# Nanobody design against a SirA family protein from Bacillota

Target sequence: MEAVVDARGLMCPEPVLLTRRELQRLKKGKVRVIVDAAAARDNVTRLAQHEGWRVSVREEGNTWLLILEKD

Starting nanobody, numbered sequentially along the chain: QVQLVESGGGSVQAGGSLRLSCAASGSTSSLRRYGWFRQAPGKEREGVAALLSGSGFTYYANSVKGRFTVSLDNAKNTVYLQMNSLKPEDTALYYCAAGEETNTISLDESYYDYWGQGTQVTVSA

Backbone model:
């Protein structure tokens, strides 16, 4: 199962809240999260790792694509 | 409260084009996610294309990238699927679907609450 969360333009804590909801809905699989603030990148990364998901980060300009995976 | 009606299906030869339409009516002000799905004979229904109405963000299945385009006319509450370079394997019953959530896009059926009746697309070799 796979989902994409577009969290660009959202203020804290919205990127984390949206991401947590999707991780809990899917339980495992792949979630991509798009953010445009470094704080959101760091907070979403911390949340995902705490929930047992692996995190890869791709930077493009002033945005980040976070790839969250759990088997 | 929400009704989705697809139209524009038909028969074409391989390499041809079709444009599907999906008119949304009823309590449409809460709709934020639209998707197109298809089901070929003997196969499970699969997501083809999706769109978030607010941001315009789109997401496509790998099998249709570069050939299909999803778009939305907010004034008409109508979602379109432009299908180019059609192949016989695109033959299927095509469904329009909608959901209320604004920031998450997926080709998984569980993200959609409202469904149309489907329109048939047949592509002959």
């Amino acid at each position: 199962m796979e989902a994409v969360v577009d969290a660009r333009g959202l203020m804290c804590p919205e990127p984390v809240l949206l991401t947590r909801r999707e991780l809990q809905r899917l339980k495992k699989g792949k979630v991509r999260v798009i953010v445009d603030a470094a704080a959101a990148r760091d907070n979403v990364t911390r949340l995902a790792q705490h929930e047992g998901w692996r995190v890869s980060v791709r930077e493009e300009g002033n945005t980040w694509l976070l790839i969250l995976e759990k088997d | 409260q929400v009704q989705l009606v697809e139209s524009g299906g038909g028969s074409v030869q391989a390499g041809g084009s079709l444009r599907l339409s999906c008119a949304a009516s009823g309590s449409t002000s809460s709709l934020r996610r639209y998707g197109w799905f298809r089901q070929a004979p003997g196969k499970e229904r699969e997501g083809v294309a999706a769109l978030l109405s607010g941001s315009g963000f789109t997401y496509y299945a790998n099998s249709v990238k570069g050939r299909f385009t999803v778009s939305l006319d907010n004034a008409k509450n109508t979602v379109y699927l432009q299908m180019n370079s059609l192949k016989p394997e695109d033959t299927a019953l095509y469904y329009c679907a909608a959901g209320e959530e604004t920031n998450t896009i997926s080709l998984d059926e569980s993200y959609y609450d409202y469904w149309g009746q489907g329109t048939q697309v047949t592509v002959s070799a």

All structures and changes in binding described here came from computation, not measurement.

## CDR3 against the target's strand and helix

Changing the nanobody's threonine 104 to phenylalanine and tyrosine 111 to glutamate made predicted binding much weaker. Both original CDR3 residues had hydrogen-bonded to Glu22 on the target's helix, and Tyr111 had also rested against target Ala3 and Arg25. The mutant could not be placed reliably. It had lost both hydroxyls and probably put an acid near Glu22, so the starting design remained the current lead.

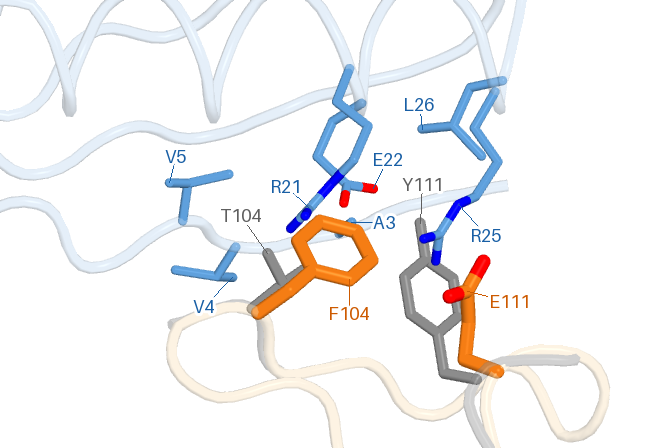
Threonine 104 to phenylalanine and tyrosine 111 to glutamate, overlaid on the earlier pose near target Glu22 and Arg25, with old side chains gray, new ones orange and target residues blue. Only one of the repeated predictions is pictured each time, with dashes for its possible hydrogen bonds; the text goes by what most predictions agree on, which may be fewer bonds.

With threonine 104 to isoleucine and tyrosine 111 to glutamine, the nanobody was predicted to bind worse. Ile104 lay against target Val5 and Glu22, while Gln111 hydrogen-bonded to target Arg25, which also gained a salt bridge with the binder's Asp108. These gains apparently did not repay the lost hydrogen bonds to Glu22 and the lost packing on Ala3.

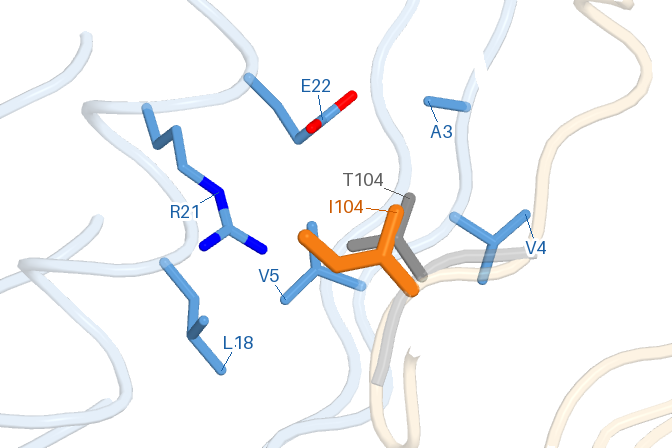
Threonine 104 to isoleucine, beside target Val5 and Glu22.

Swapping asparagine 103 to isoleucine and isoleucine 105 to tyrosine was predicted to be very harmful. The original residues had paired backbone to backbone with target Asp6 and Val4, like a neighboring strand in a sheet. No dependable pose emerged, perhaps because the new shapes disturbed that pairing.

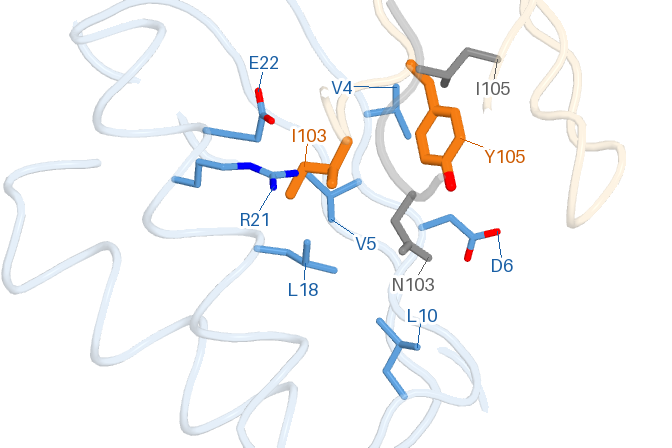
Asparagine 103 to isoleucine and isoleucine 105 to tyrosine, overlaid on the earlier pose by target Val4 and Asp6.

Threonine 104 to methionine, combined with serine 106 to lysine, sharply weakened predicted binding. Ser106 had hydrogen-bonded to the backbone of target Glu2 and nestled against Ala3. The complex became uncertain, and two long side chains may have been too much for positions close to the target's strand.

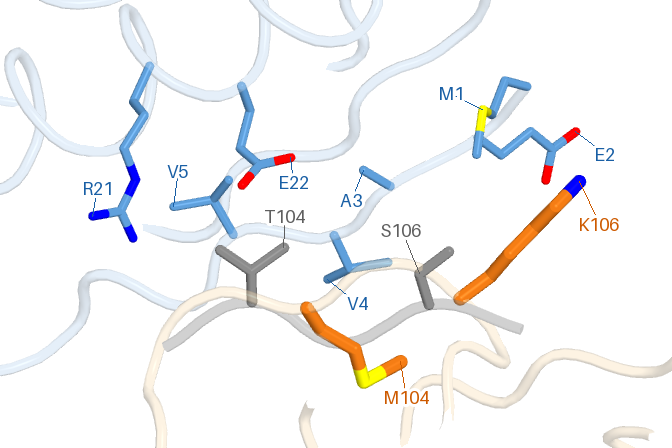
Threonine 104 to methionine and serine 106 to lysine, near target Glu2, Ala3 and Glu22.

On its own, glutamate 101 to glutamine was predicted to be harmful. The binder's Glu101 had sat near the like charge of target Glu22, so neutralizing it might have seemed a relief, but Gln101 made no lasting contact. The acid may have been useful because the same helix also carries Arg21 and Arg25.

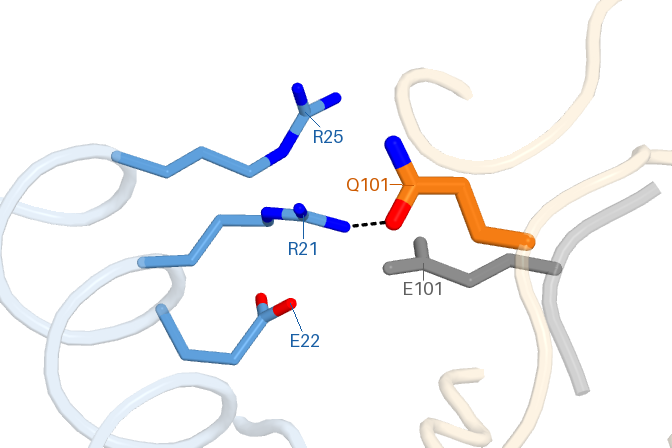
Glutamate 101 to glutamine, near target Arg21, Glu22 and Arg25.

A mutant carrying glutamate 101 to phenylalanine and serine 106 to aspartate was predicted to bind far worse. Its position on the target was unresolved. It had removed the acid at 101 and added one where Ser106 had met the backbone of target Glu2, itself acidic, and either change could have been costly.

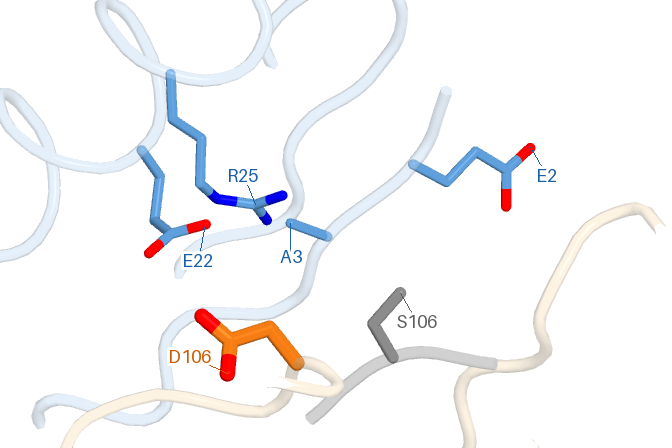
Serine 106 to aspartate, near target Glu2 and Ala3.

## CDR2 and the flanks of CDR3

In CDR2, phenylalanine 57 to arginine left predicted binding much weaker. The ring had covered target Val4 and Ile34, a hydrophobic patch on the sheet, and the mutant found no convincing pose. This lone swap suggested that the patch prefers a nonpolar partner.

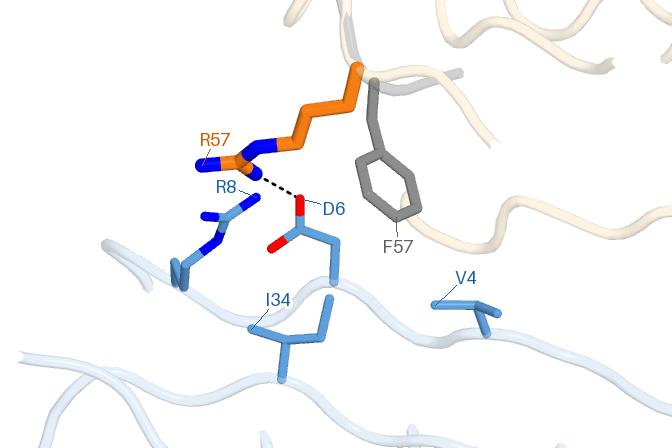
Phenylalanine 57 to arginine, near target Val4 and Ile34.

Aspartate 108 to asparagine together with tyrosine 111 to serine was predicted to do considerable harm. The binder's Asp108 had leaned on target Met1. The mutant's contacts could not be established, but serine was probably too short to span target Ala3, Glu22 and Arg25 as tyrosine had.

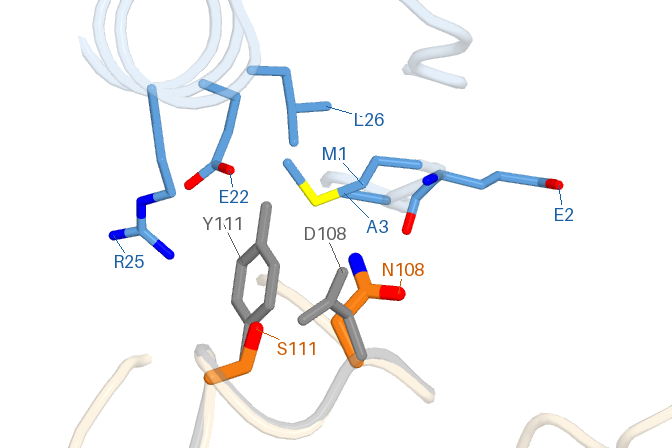
Aspartate 108 to asparagine and tyrosine 111 to serine, overlaid on the earlier pose near target Met1, Glu22 and Arg25.

After the swaps asparagine 103 to tyrosine and serine 106 to tyrosine, predicted binding was far weaker. Rings now replaced the small residues that had met target Asp6 and Leu18 at one end of the strand pairing, and Glu2 and Ala3 at the other. With no trustworthy pose, their effects could not be separated.

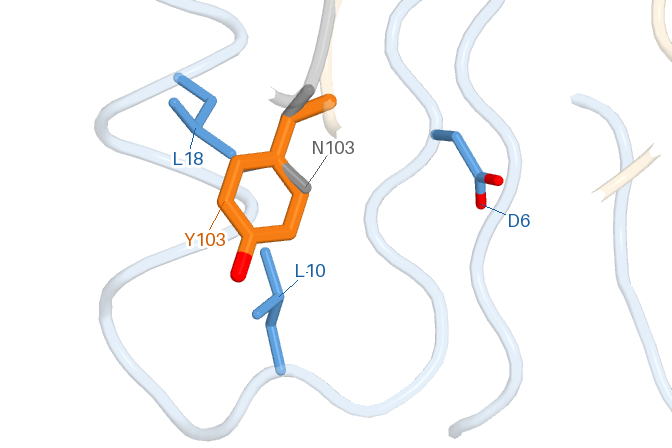
Asparagine 103 to tyrosine, near target Asp6, Leu10 and Leu18.

The pairing of glutamate 101 to tryptophan with threonine 104 to histidine was predicted to bind much worse. Both original residues had been near target Glu22, and the mutant did not settle into a clear complex. Lost charge at 101 and crowding at 104 were both plausible causes.

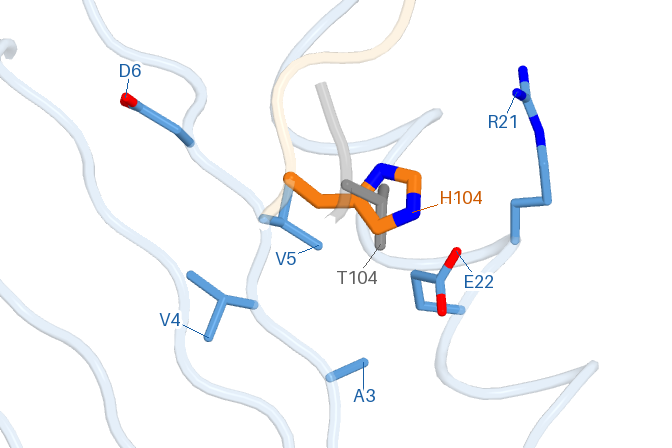
Threonine 104 to histidine, near target Val5 and Glu22.

Glutamate 101 to isoleucine plus aspartate 108 to valine was predicted to be strongly harmful. The binding geometry was left in doubt. Removing two acids may have made CDR3 a poorer match for the arginines of the target's helix. The starting design was still the current lead.

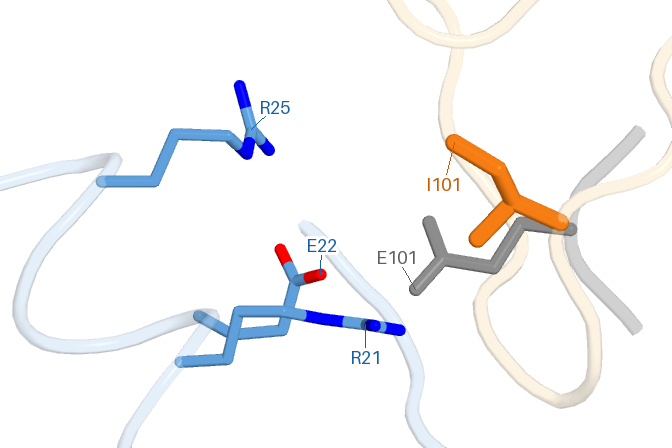
Glutamate 101 to isoleucine, near target Arg21, Glu22 and Arg25.

## Around target Asp6 and Arg25

Changing glycine 54 to arginine and asparagine 103 to tyrosine made predicted binding stronger. Gly54 in CDR2 had made no persistent contact, whereas Arg54 formed a salt bridge with target Asp6 and hydrogen-bonded to its backbone. Tyr103 kept the backbone pairing with Asp6 and, though it gave up asparagine's additional hydrogen bond, extended the packing from target Leu18 to Leu10. The binder's Thr104 lost its hydrogen bond to target Glu22.

Neither swap could be credited alone, but tyrosine evidently could fit at 103, casting suspicion on Tyr106 in the earlier double-tyrosine mutant. This design became the current lead.

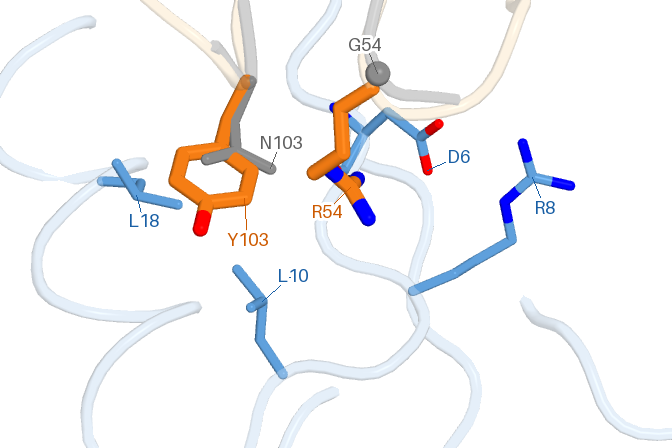
Glycine 54 to arginine and asparagine 103 to tyrosine, with target Asp6, Arg8, Leu10 and Leu18.

Tyrosine 111 to leucine was predicted to bind worse than the current lead. Leucine still touched target Arg25 but lost the packing on Ala3 and the hydrogen bond to Glu22. Arg25 also exchanged a backbone hydrogen bond with the binder's Ser110 for a salt bridge with the binder's Asp108. Hydrophobic contact alone seemed unable to replace tyrosine's reach and hydroxyl.

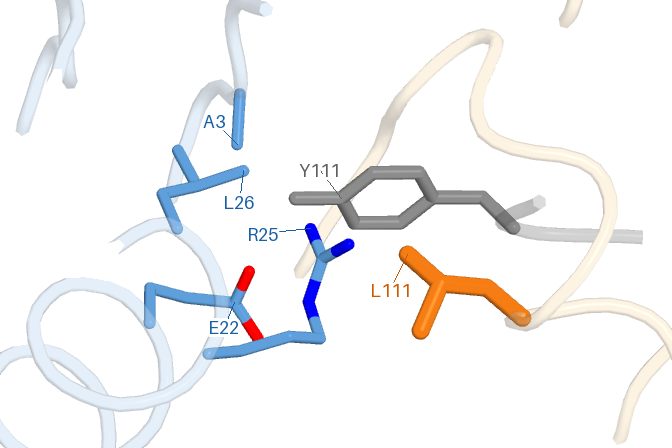
Tyrosine 111 to leucine, near target Ala3, Glu22 and Arg25.

The swap of aspartate 108 to glutamate was predicted to be harmless, with no clear benefit. Asp108 had only grazed target Met1 in the current lead, and the longer acid packed against it. That contact appeared to matter little, and aspartate was retained.

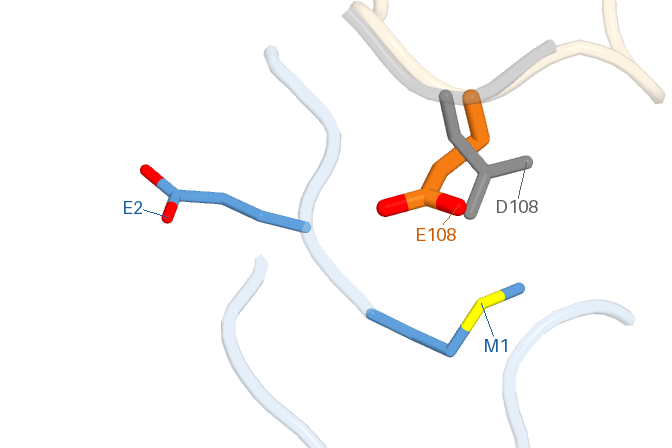
Aspartate 108 to glutamate, beside target Met1 and Glu2.

Predicted binding became much weaker with serine 55 to asparagine and phenylalanine 57 to glutamate. Asn55 preserved serine's hydrogen bond to target Asp6. Glu57, however, abandoned target Val4 and Ile34 and pressed against the like-charged Asp6. Repulsion and lost hydrophobic cover made it the likelier culprit, consistent with the arginine result at 57.

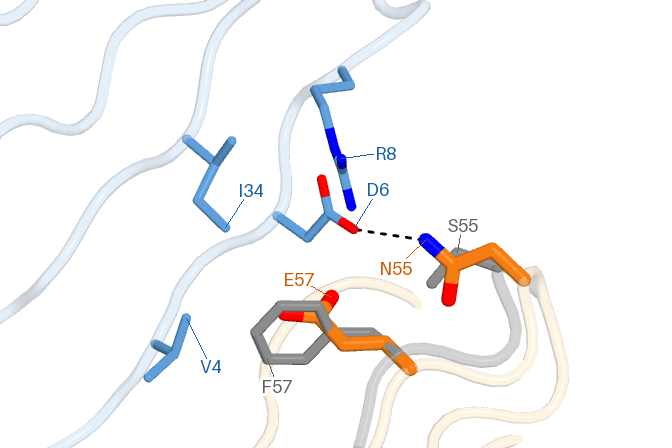
Serine 55 to asparagine and phenylalanine 57 to glutamate, near target Val4, Asp6 and Ile34.

## The middle of CDR3 and the Ile34 patch

Threonine 104 to valine was predicted to be helpful. Both side chains packed against target Glu22, so the contacts alone did not explain the gain. Threonine had already lost its hydrogen bond there, and replacing an unused hydroxyl with a methyl may have eased burial while preserving shape. Val104 joined the current lead.

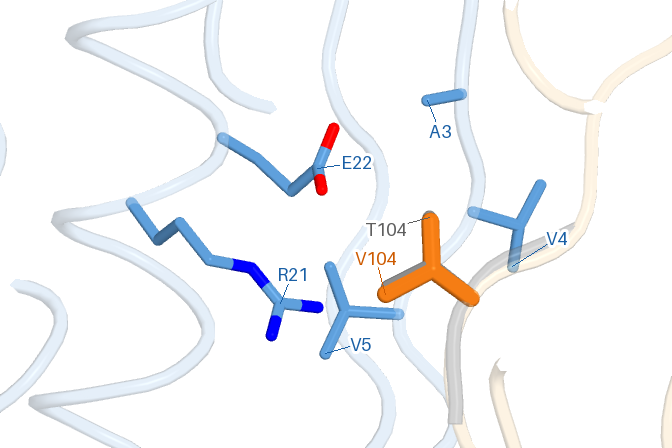
Threonine 104 to valine, near target Val5 and Glu22.

The mutant with tyrosine 103 to arginine and valine 104 to arginine was predicted to bind far worse. No credible pose was obtained. Although target Asp6 and Glu22 offered opposite charges nearby, the swaps removed the ring from target Leu10 and Leu18 and probably crowded the space that valine had filled.

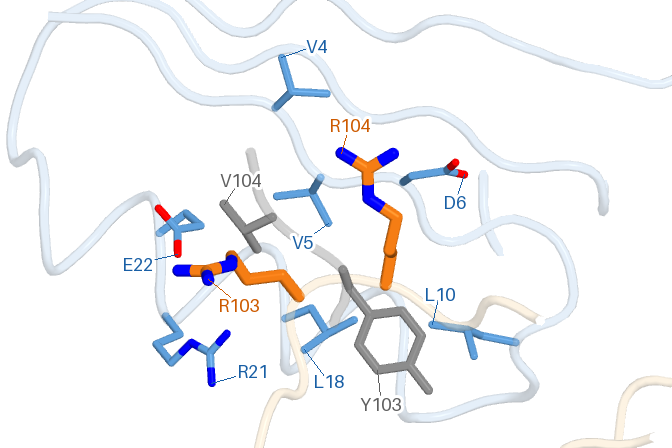
Tyrosine 103 to arginine and valine 104 to arginine, near target Asp6, Leu10, Leu18 and Glu22.

Phenylalanine 57 to leucine, together with threonine 102 to proline, gave stronger predicted binding. Leu57 stayed on target Ile34 and lay against Asp6 in place of Val4, while the binder's Tyr111 lost its packing on target Ala3. Neither threonine nor proline at 102 held a steady target contact. Proline may have stiffened CDR3, or leucine may have fitted better, but the contacts did not settle it. Both swaps were kept.

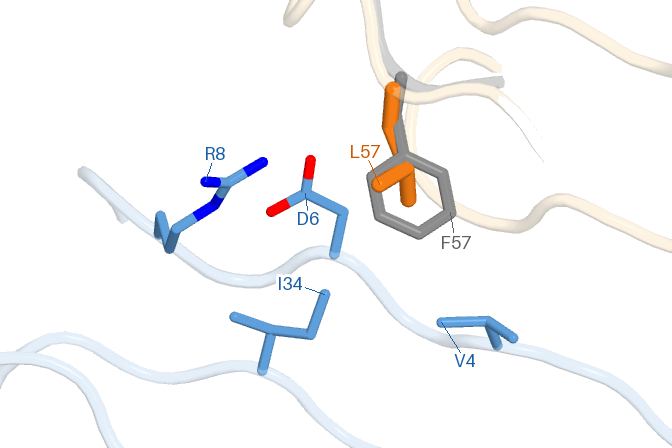
Phenylalanine 57 to leucine, near target Val4, Asp6 and Ile34.

## The whole interface

That mutant was the best overall and was predicted to bind far better than the starting nanobody, with a confidently modelled interface. It carried Arg54, Leu57, Pro102, Tyr103 and Val104.

Final sequence: QVQLVESGGGSVQAGGSLRLSCAASGSTSSLRRYGWFRQAPGKEREGVAALLSRSGLTYYANSVKGRFTVSLDNAKNTVYLQMNSLKPEDTALYYCAAGEEPYVISLDESYYDYWGQGTQVTVSA

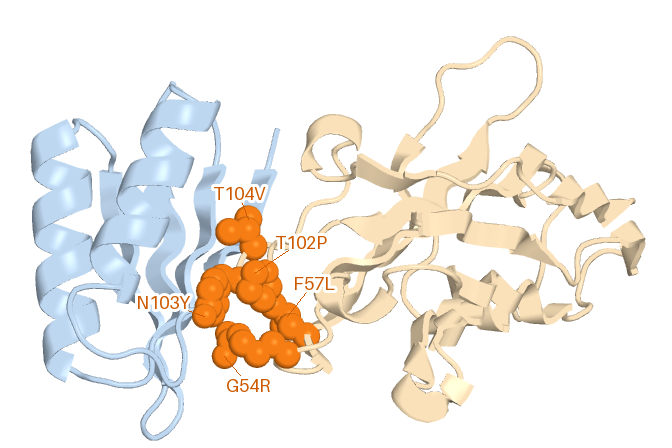
The final complex, with the target pale blue, the nanobody pale orange and side chains that differ from the start as orange spheres.

## What this target wants

The predictions favored a CDR3 laid along the target's strand, with binder Tyr103 and Ile105 pairing through their backbones with target Asp6 and Val4, and binder Ser106 bonding to the backbone of target Glu2. Tyrosine at 103 covered target Leu10 and Leu18, and compact valine suited 104. Every mutant with a larger residue at 104, or any replacement at 105 or 106, had weaker predicted binding, though each carried a second swap.

Against the helix, the models preferred an acid at binder position 101, which in the final design formed a salt bridge with target Arg21. They also favored tyrosine at 111, bonding to target Glu22 and packing on Arg25, with binder Ser110 hydrogen-bonding to that arginine. Either acid served at 108.

In CDR2, the favored arrangement placed Arg54 and Ser55 on target Asp6, Tyr59 on target Glu2, and a hydrophobic residue at 57 over target Ile34. The predictions argued against charge at 57, bulk at 104, and giving up either Glu101 or Tyr111.